Designing a minibinder against a Coprobacillaceae restriction endonuclease

A phenylalanine at the very end of the target chain marked this site on a restriction endonuclease from Coprobacillaceae. The rest of the surface combined methionines and aliphatic side chains with scattered charges, and the binder was a three-helix protein of 71 residues. All structures and effects on binding described here were computational predictions, and none was measured in a laboratory.

Target sequence: MLGGALMSKMRNMVLEAVQMNGIENVIMPLMNEIFLSFTDIAGTRYVDNQDVFKGLEKNVPLLLEREADNKYDSNAIKVMTTDREKLGYIPKKDNSVFAKLMDAGKILHARVYSCYEADYDQWCVSIKICLMDF

Starting binder sequence: MSELSRKPREIAKIFYKNVQKNKVTLEEAEEYIELFQLLIKYTIDEEQKDLLESALLVAERLYKYKKRKAQ

Computed backbone of the complex, before any changes:
């Protein structure tokens, strides 16, 4: 197992830091979220497995994947579940700033804000996008 | 991930970077789960605990995904 011995060292270093610093000083802020935008997911009706939308409760974390080689939109950002099932894309009208941030090496985090089935069997999903600050 | 002298903050950053790039192995996902559980245990700040629980959820779902692919 490639990481077993190394991860044990990491775990022991964390435990030692906890023991040496006390509880109030142990965990410095590891990360912050800086709110950027709410946006809808485009193209939900073209997803092969529509059942994926039934599990999208508020605050469920989602994955954003940059698709710079997308032939229809060089700013494309795919939205997926954490099981890597496709949900759709960030709308083209909204994706330029997010694509630039991701291309610059920034880490974006997305969570479900709302998810409901609308008329004509179309899933409407809104997500909250934050910039992660470490 | 060859060097383990990194601080928990750097570990969390590397985790999210590698999740985004689909570069977290099955073994690494399991190790991240253990680390995030440990950090949650010793965190009293509510906002940091919520963020760590979100990271743990991502790591747990990623582990299940990678395990399914490996079998």
């Amino acid at each position: 197992m490639l990481g077993g011995a190394l991860m044990s060292k990491m775990r022991n270093m964390v435990l030692e830091a906890v023991q040496m610093n006390g509880i109030e000083n142990v965990i410095m802020p590891l990360m912050n979220e800086i709110f950027l935008s709410f946006t809808d997911i485009a193209g939900t009706r073209y997803v092969d497995n529509q059942d994926v939308f039934k599990g999208l409760e508020k605050n469920v974390p989602l994955l954003l994947e940059r698709e710079a080689d997308n032939k229809y939109d060089s700013n494309a950002i795919k939205v997926m579940t954490t099981d890597r099932e496709k949900l759709g894309y960030i709308p083209k009208k909204d994706n330029s700033v997010f694509a630039k941030l991701m291309d610059a090496g920034k880490i974006l985090h997305a969570r479900v804000y709302s998810c409901y089935e609308a008329d004509y069997d179309q899933w409407c999903v809104s997500i909250k996008i934050c910039l992660m600050d470490f | 991930m060859s060097e383990l002298s990194r601080k928990p903050r750097e570990i969390a950053k590397i985790f999210y970077k590698n999740v985004q790039k689909n570069k977290v192995t099955l073994e690494e996902a399991e190790e991240y789960i253990e680390l995030f559980q440990l950090l949650i245990k010793y965190t009293i700040d509510e906002e940091q605990k919520d963020l760590l629980e979100s990271a743990l959820l991502v790591a747990e779902r990623l582990y299940k995904y990678k395990k399914r692919k490996a079998q």

At the start, the binder's first helix lay against target M10, L30 and F134. Its second followed the target helix bearing M7, R11 and V14, and its third ran from target M31 past H109 to R84. Each design was compared with the incumbent, the best design up to that point. Substitutions always refer to the binder.

1. A12->V/S54->K scored far below the starting design. Binder A12 in the first helix had rested on target F134, and binder S54 in the third had hydrogen-bonded to target H109. The variant could not be placed reliably on the target. A long, charged lysine may have been a poor replacement for the small hydroxyl, but neither substitution was tested alone.

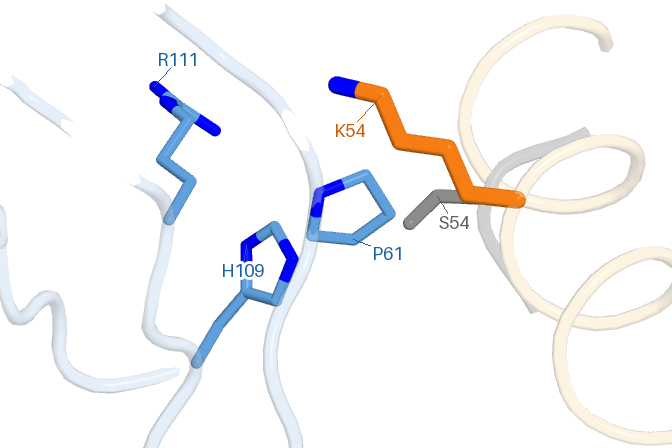
S54->K near target P61, H109 and R111, with the old side chain in gray, the new one in orange and target residues in blue. Dashes in these pictures mark polar contacts in a single prediction; the description keeps to bonds found in a majority of the models.

2. R61->Y/Y65->K also fell far below the start. In the third helix, binder R61 had lain against target T82, and binder Y65 against target D83 and R84. No dependable arrangement of the complex emerged, so there were no new contacts to explain the loss.

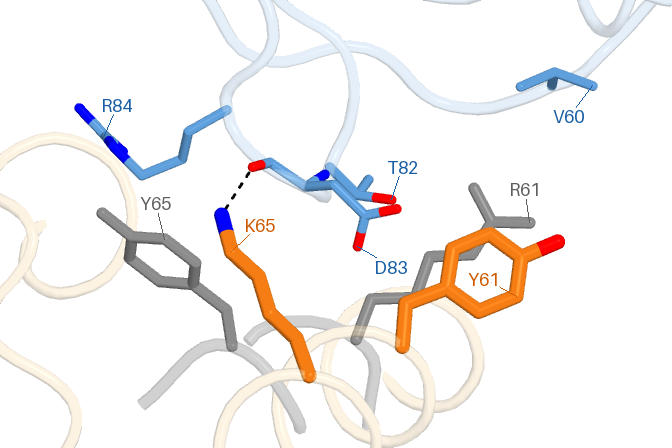
R61->Y/Y65->K beside target V60, T82, D83 and R84.

3. With P8->L/N22->D, the design scored far above the start and became the incumbent. In the first helix, proline had touched target L30, whereas leucine also reached target M10 and V14. In the following loop, aspartate kept asparagine's contact with target R84 and added a salt bridge. Binder E31 also paired with target R11. Fuller hydrophobic packing and matched charges probably both helped, although their shares could not be separated.

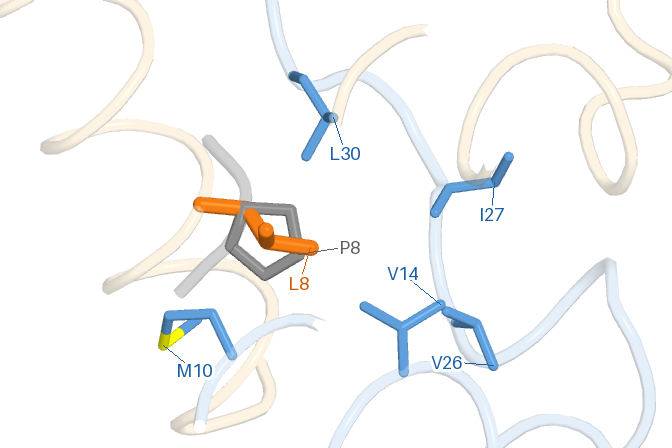
P8->L among target M10, V14, V26, I27 and L30.

4. K13->R/T43->A scored about level with the new incumbent and was not kept. Arginine lay on target F134 as lysine had, while alanine gave up the loop threonine's marginal contact with target I23 and I27. The salt bridge from binder D50 to target R111 disappeared without evident cost.

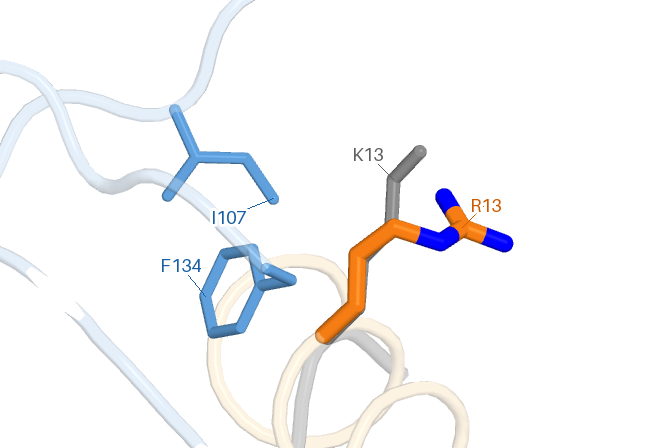
K13->R beside target I107 and F134.

5. Y16->T/L35->I came in far below the incumbent. The first-helix tyrosine had spanned target I107, H109 and F134, but threonine no longer reached the histidine, which also lost its hydrogen bond to binder S54. In the second helix, isoleucine kept leucine's contact with target M7 and added target R11. Removal of the broad aromatic ring seemed the likelier cause, though the pairing left this unproven.

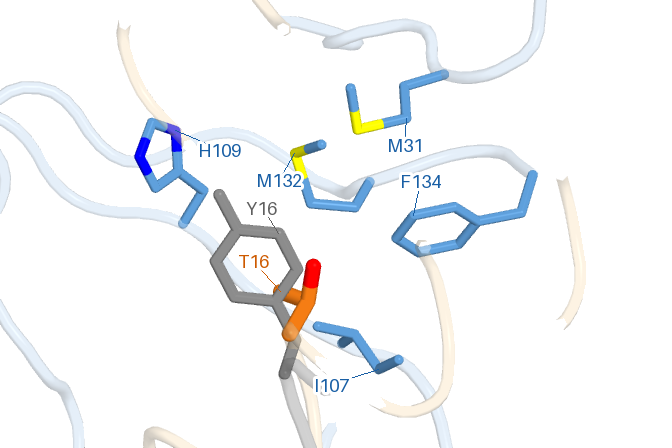
Y16->T among target M31, I107, H109, M132 and F134.

6. The design carrying R9->V/Y65->L scored below the incumbent. Binder R9, in the first helix, had touched target L30 and hydrogen-bonded to the backbone of target P29. Valine contacted target L30 and F134, but its side chain could not supply that bond. At binder position 65, contact shifted from target D83 to R84. Either change could have accounted for the decline.

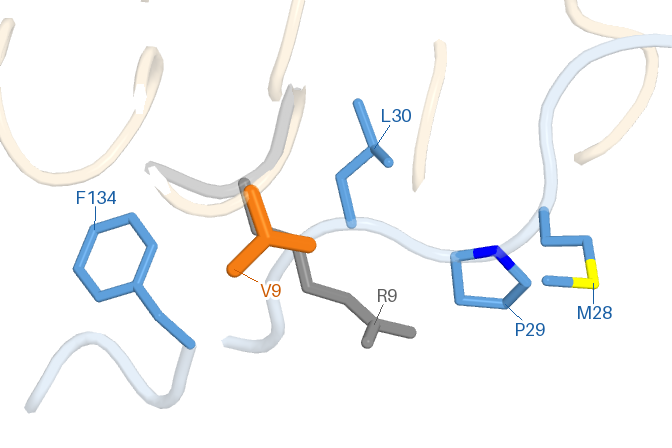
R9->V near target M28, P29, L30 and F134.

7. L8->Q, made alone, scored below the incumbent. Glutamine still met target M10 and L30 but lost target V14, and the salt bridge from binder E31 to target R11 also went. A polar amide presumably suited this nonpolar patch less well, supporting a role for leucine in the gain of design 3.

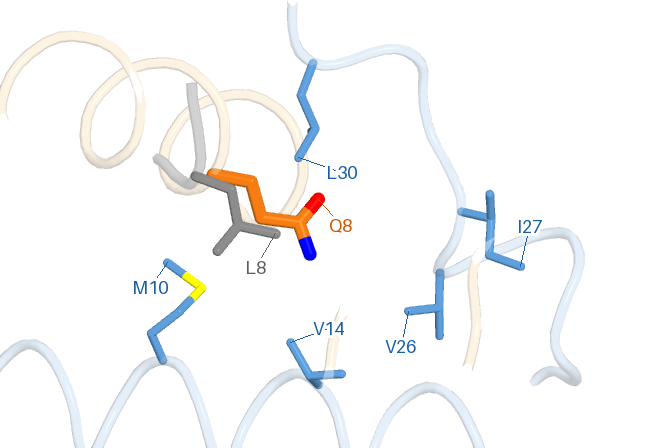
L8->Q among target M10, V14, V26, I27 and L30.

8. R9->Y put the design far below the incumbent. Tyrosine lay against target L30 and F134, and the backbone hydrogen bond moved from target P29 to F134. Meanwhile, binder Y16 lost target H109 and binder V19 lost target L63. The ring appeared to make its own contacts at the expense of those farther along the helix.

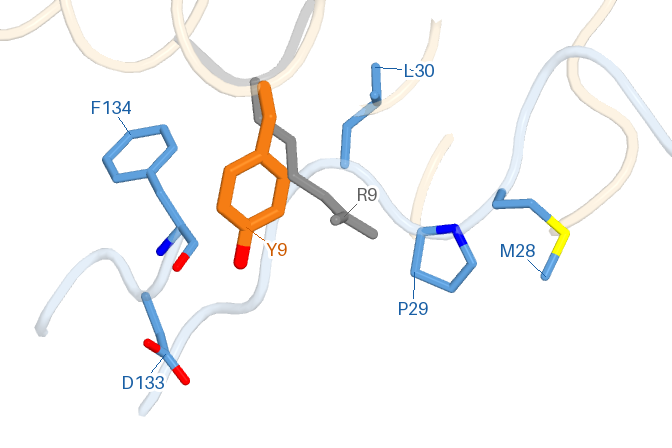
R9->Y near target P29, L30, D133 and F134.

9. Q20->F/L38->Y scored far below the incumbent. In the first helix, glutamine had only grazed the target, while phenylalanine settled against target L63 and I107. In the second, tyrosine kept leucine's contacts with target V14 and L15 but lost target R11, which also parted from binder E31. The added hydrophobic contact was not enough to make the pair favorable.

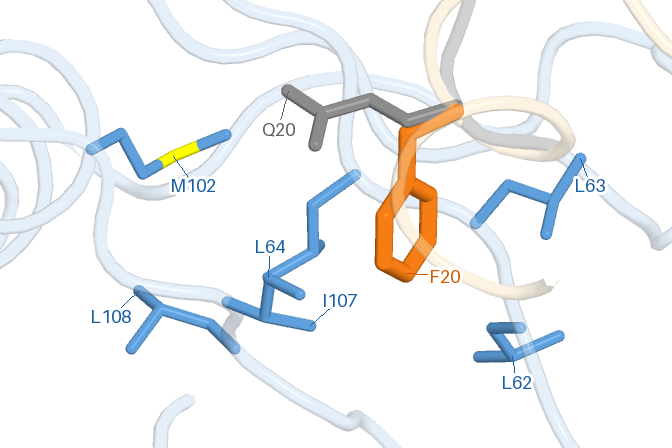
Q20->F near target L63, L64, M102 and I107.

10. For R9->K/K13->R, the result was roughly a tie, and the incumbent stayed. Lysine maintained contact with target L30, and arginine with target F134. The hydrogen bond to the backbone of target P29 was absent, suggesting that a long, flexible, positive side chain mattered more at binder position 9 than that particular bond.

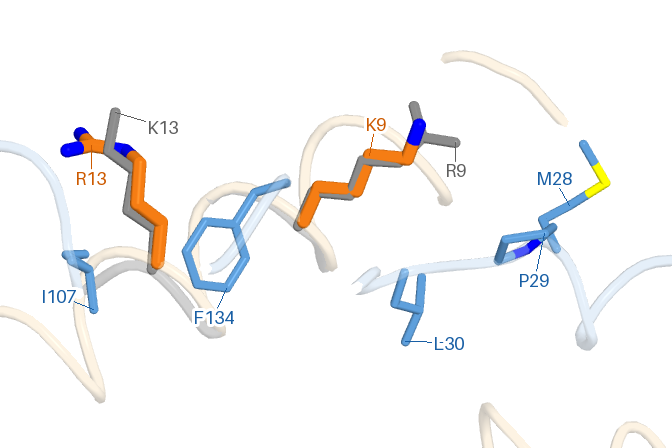
R9->K/K13->R beside target P29, L30, I107 and F134.

11. At the same positions, R9->W/K13->Q scored far below the incumbent. Tryptophan touched target L30 and F134 and hydrogen-bonded to the backbone of the former, while glutamine remained on target F134. As in design 8, binder Y16 and V19 lost target H109 and L63, respectively. The repetition pointed to aromatic bulk at position 9, although losing the charge at position 13 may have contributed.

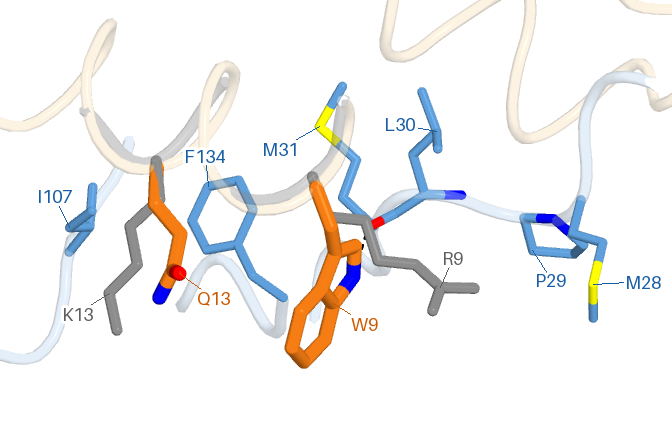
R9->W/K13->Q beside target P29, L30, M31, I107 and F134.

12. On its own, L38->Y scored below the incumbent. Tyrosine met target R11, V14 and L15, just as leucine had, but binder I11 and Y32 lost target M7, and binder E31 lost its salt bridge to target R11. The larger ring probably disturbed neighboring packing, which could explain part of the drop in design 9.

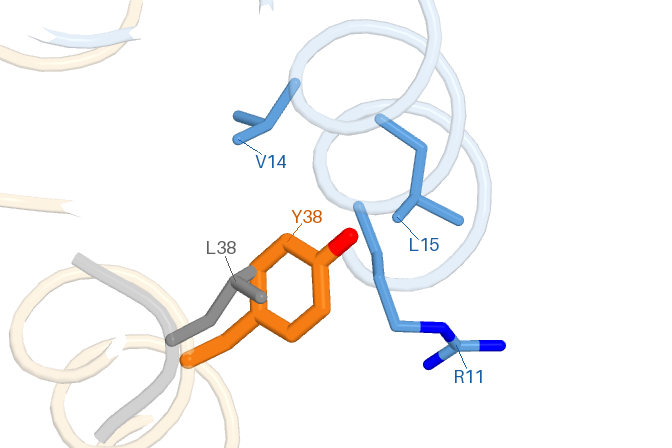
L38->Y against target R11, V14 and L15.

13. L4->E/Y42->F ended below the incumbent. In the second helix, phenylalanine preserved tyrosine's contacts with target V18 and I23. Early in the first helix, leucine had covered target M13 and V14, but glutamate kept only the methionine, and binder K7 and L8 lost target M10. Placing a charge against a hydrophobic surface was the more plausible cause, though it was not isolated.

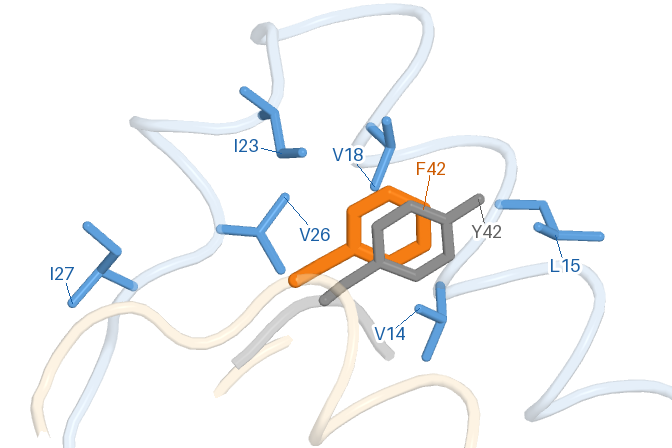
Y42->F among target V14, L15, V18, I23 and I27.

14. R68->K scored on a par with the incumbent and was not retained. Near the end of the third helix, arginine had only brushed target D83, and lysine made no consistent contact. Exchanging one positive side chain for another at the rim apparently mattered little.

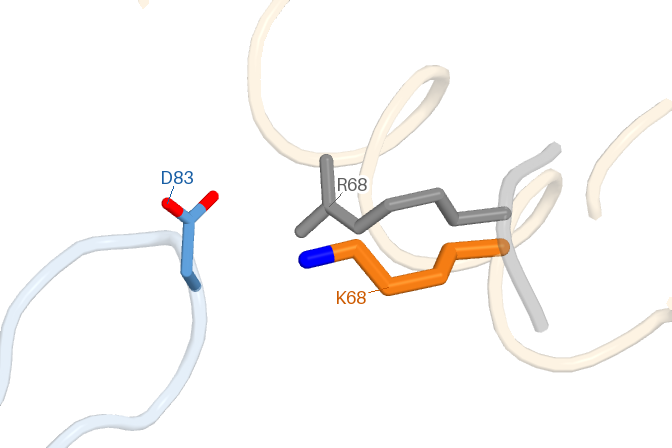
R68->K near target D83.

15. The pair K7->V/Q20->W scored below the incumbent. Both sat in the first helix, where valine kept lysine's contact with target M10 and tryptophan, like glutamine, merely skimmed target L64 and R84. These local contacts did not explain the decline. Elsewhere, binder I11 lost target M7 and binder E31 lost its salt bridge to target R11.

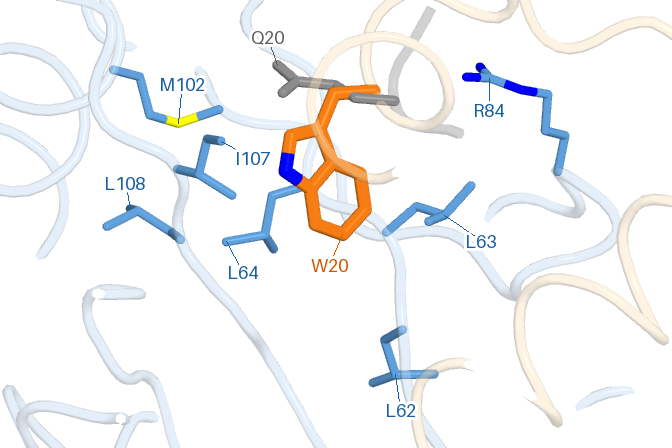
Q20->W near target L63, L64, R84, M102 and I107.

16. E34->K/L62->Q scored above the incumbent and replaced it. In the second helix, lysine traded a salt bridge with target R11 for packing against that residue, bringing like charges together. In the third, glutamine hydrogen-bonded to the backbone of target T82, which leucine had scarcely reached. Binder S2 and S5 also gained hydrogen bonds to the backbone of target V26 and I27. These additions may have outweighed the repulsion, but neither substitution could be credited separately.

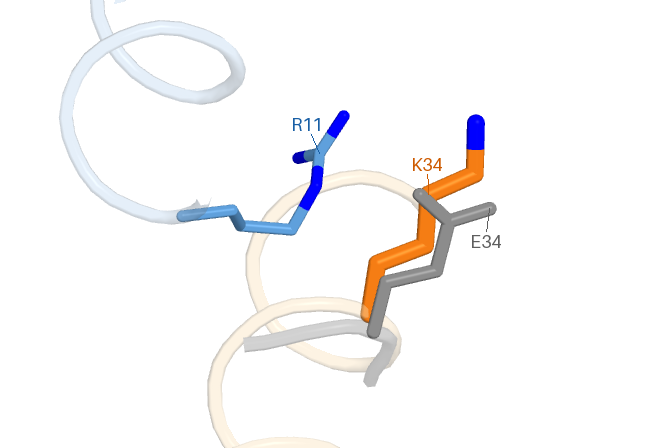
E34->K beside target R11.

17. R61->G scored above that incumbent and was carried forward. Removing the third-helix arginine left only faint contact with target T82 and D83, while binder K64 gained packing and a salt bridge with target D83. Glycine usually destabilizes a helix, but here the loss of a bulky, positive neighbor may have let the lysine approach its partner.

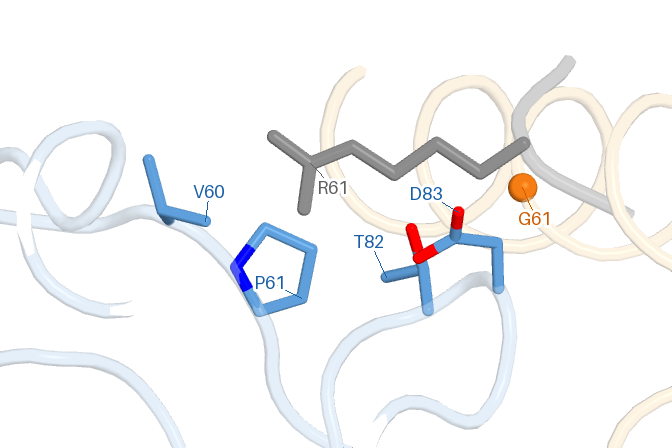
R61->G near target V60, P61, T82 and D83.

18. S2->N left the design about level with the incumbent, which stood. In the binder's amino-terminal loop, serine by now had no persistent target contact, and asparagine only grazed target V26. The position seemed too peripheral for this exchange to matter.

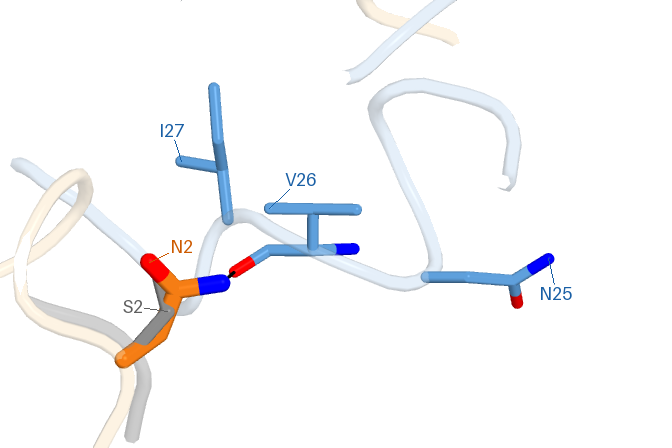
S2->N near target N25, V26 and I27.

19. A12->I/V58->N scored about even with the incumbent and was not adopted. Isoleucine added target L30 to alanine's contacts with target M31 and F134, while asparagine in the third helix loosened valine's contact with target P61. A gain and a loss may have cancelled, or both changes may have been neutral. Tolerance of isoleucine cast suspicion on S54->K in design 1, although the surrounding sequence differed.

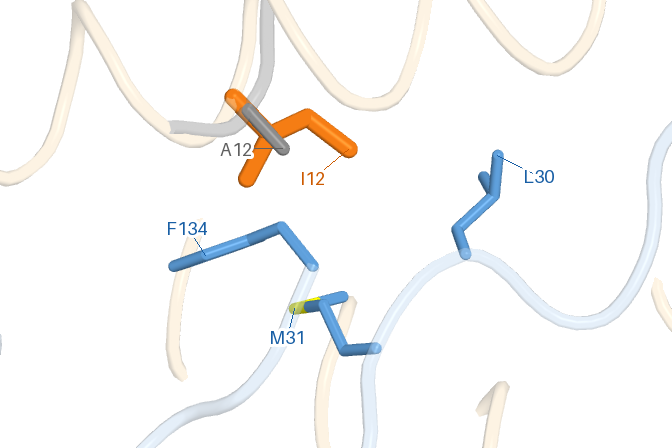
A12->I against target L30, M31 and F134.

The best design overall was design 17, which carried P8->L/N22->D/E34->K/R61->G/L62->Q. It scored far above the start, and its interface was predicted with confidence.

Final binder sequence: MSELSRKLREIAKIFYKNVQKDKVTLEEAEEYIKLFQLLIKYTIDEEQKDLLESALLVAEGQYKYKKRKAQ

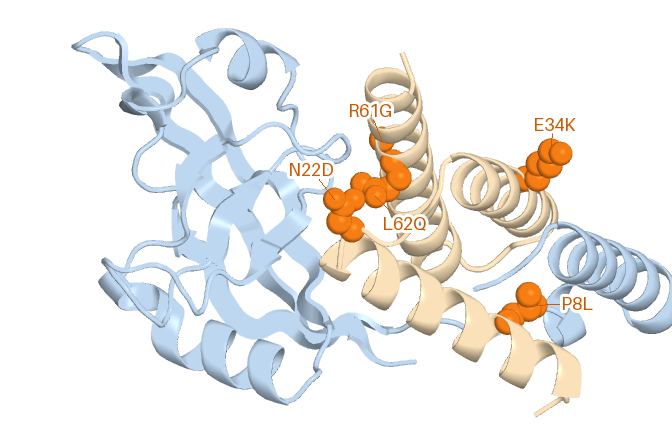
The final complex, with the target in pale blue, the binder in pale orange and the side chains that differ from the start as orange spheres.

The predictions favored a hydrophobic center built from aliphatic side chains. Binder L8 bridged target M10, V14 and L30, binder L38 fitted against target R11, V14 and L15, and binder L4 covered target M13 and V14, with single substitutions supporting the first two. Position 9 did best with a flexible, positive arginine or lysine. Evidence from paired substitutions also favored keeping the aromatic binder Y16 across target I107, H109 and F134, and the small hydroxyl of binder S54 beside target H109. Binder Q48, L51 and L52 held the stretch around target M31 but were never varied.

At the edge, the favored designs offered polar partners to the target loop from T82 to R84: an aspartate at binder position 22, a glutamine at 62 and a lysine at 64, with glycine in place of arginine at 61. The predictions argued against aromatic rings at binder positions 9 and 38 and a polar side chain at 8, and less certainly against a charge at 4 or 54 or a large ring at 20. Added local contact did not ensure better predicted binding, particularly when established contacts elsewhere were lost.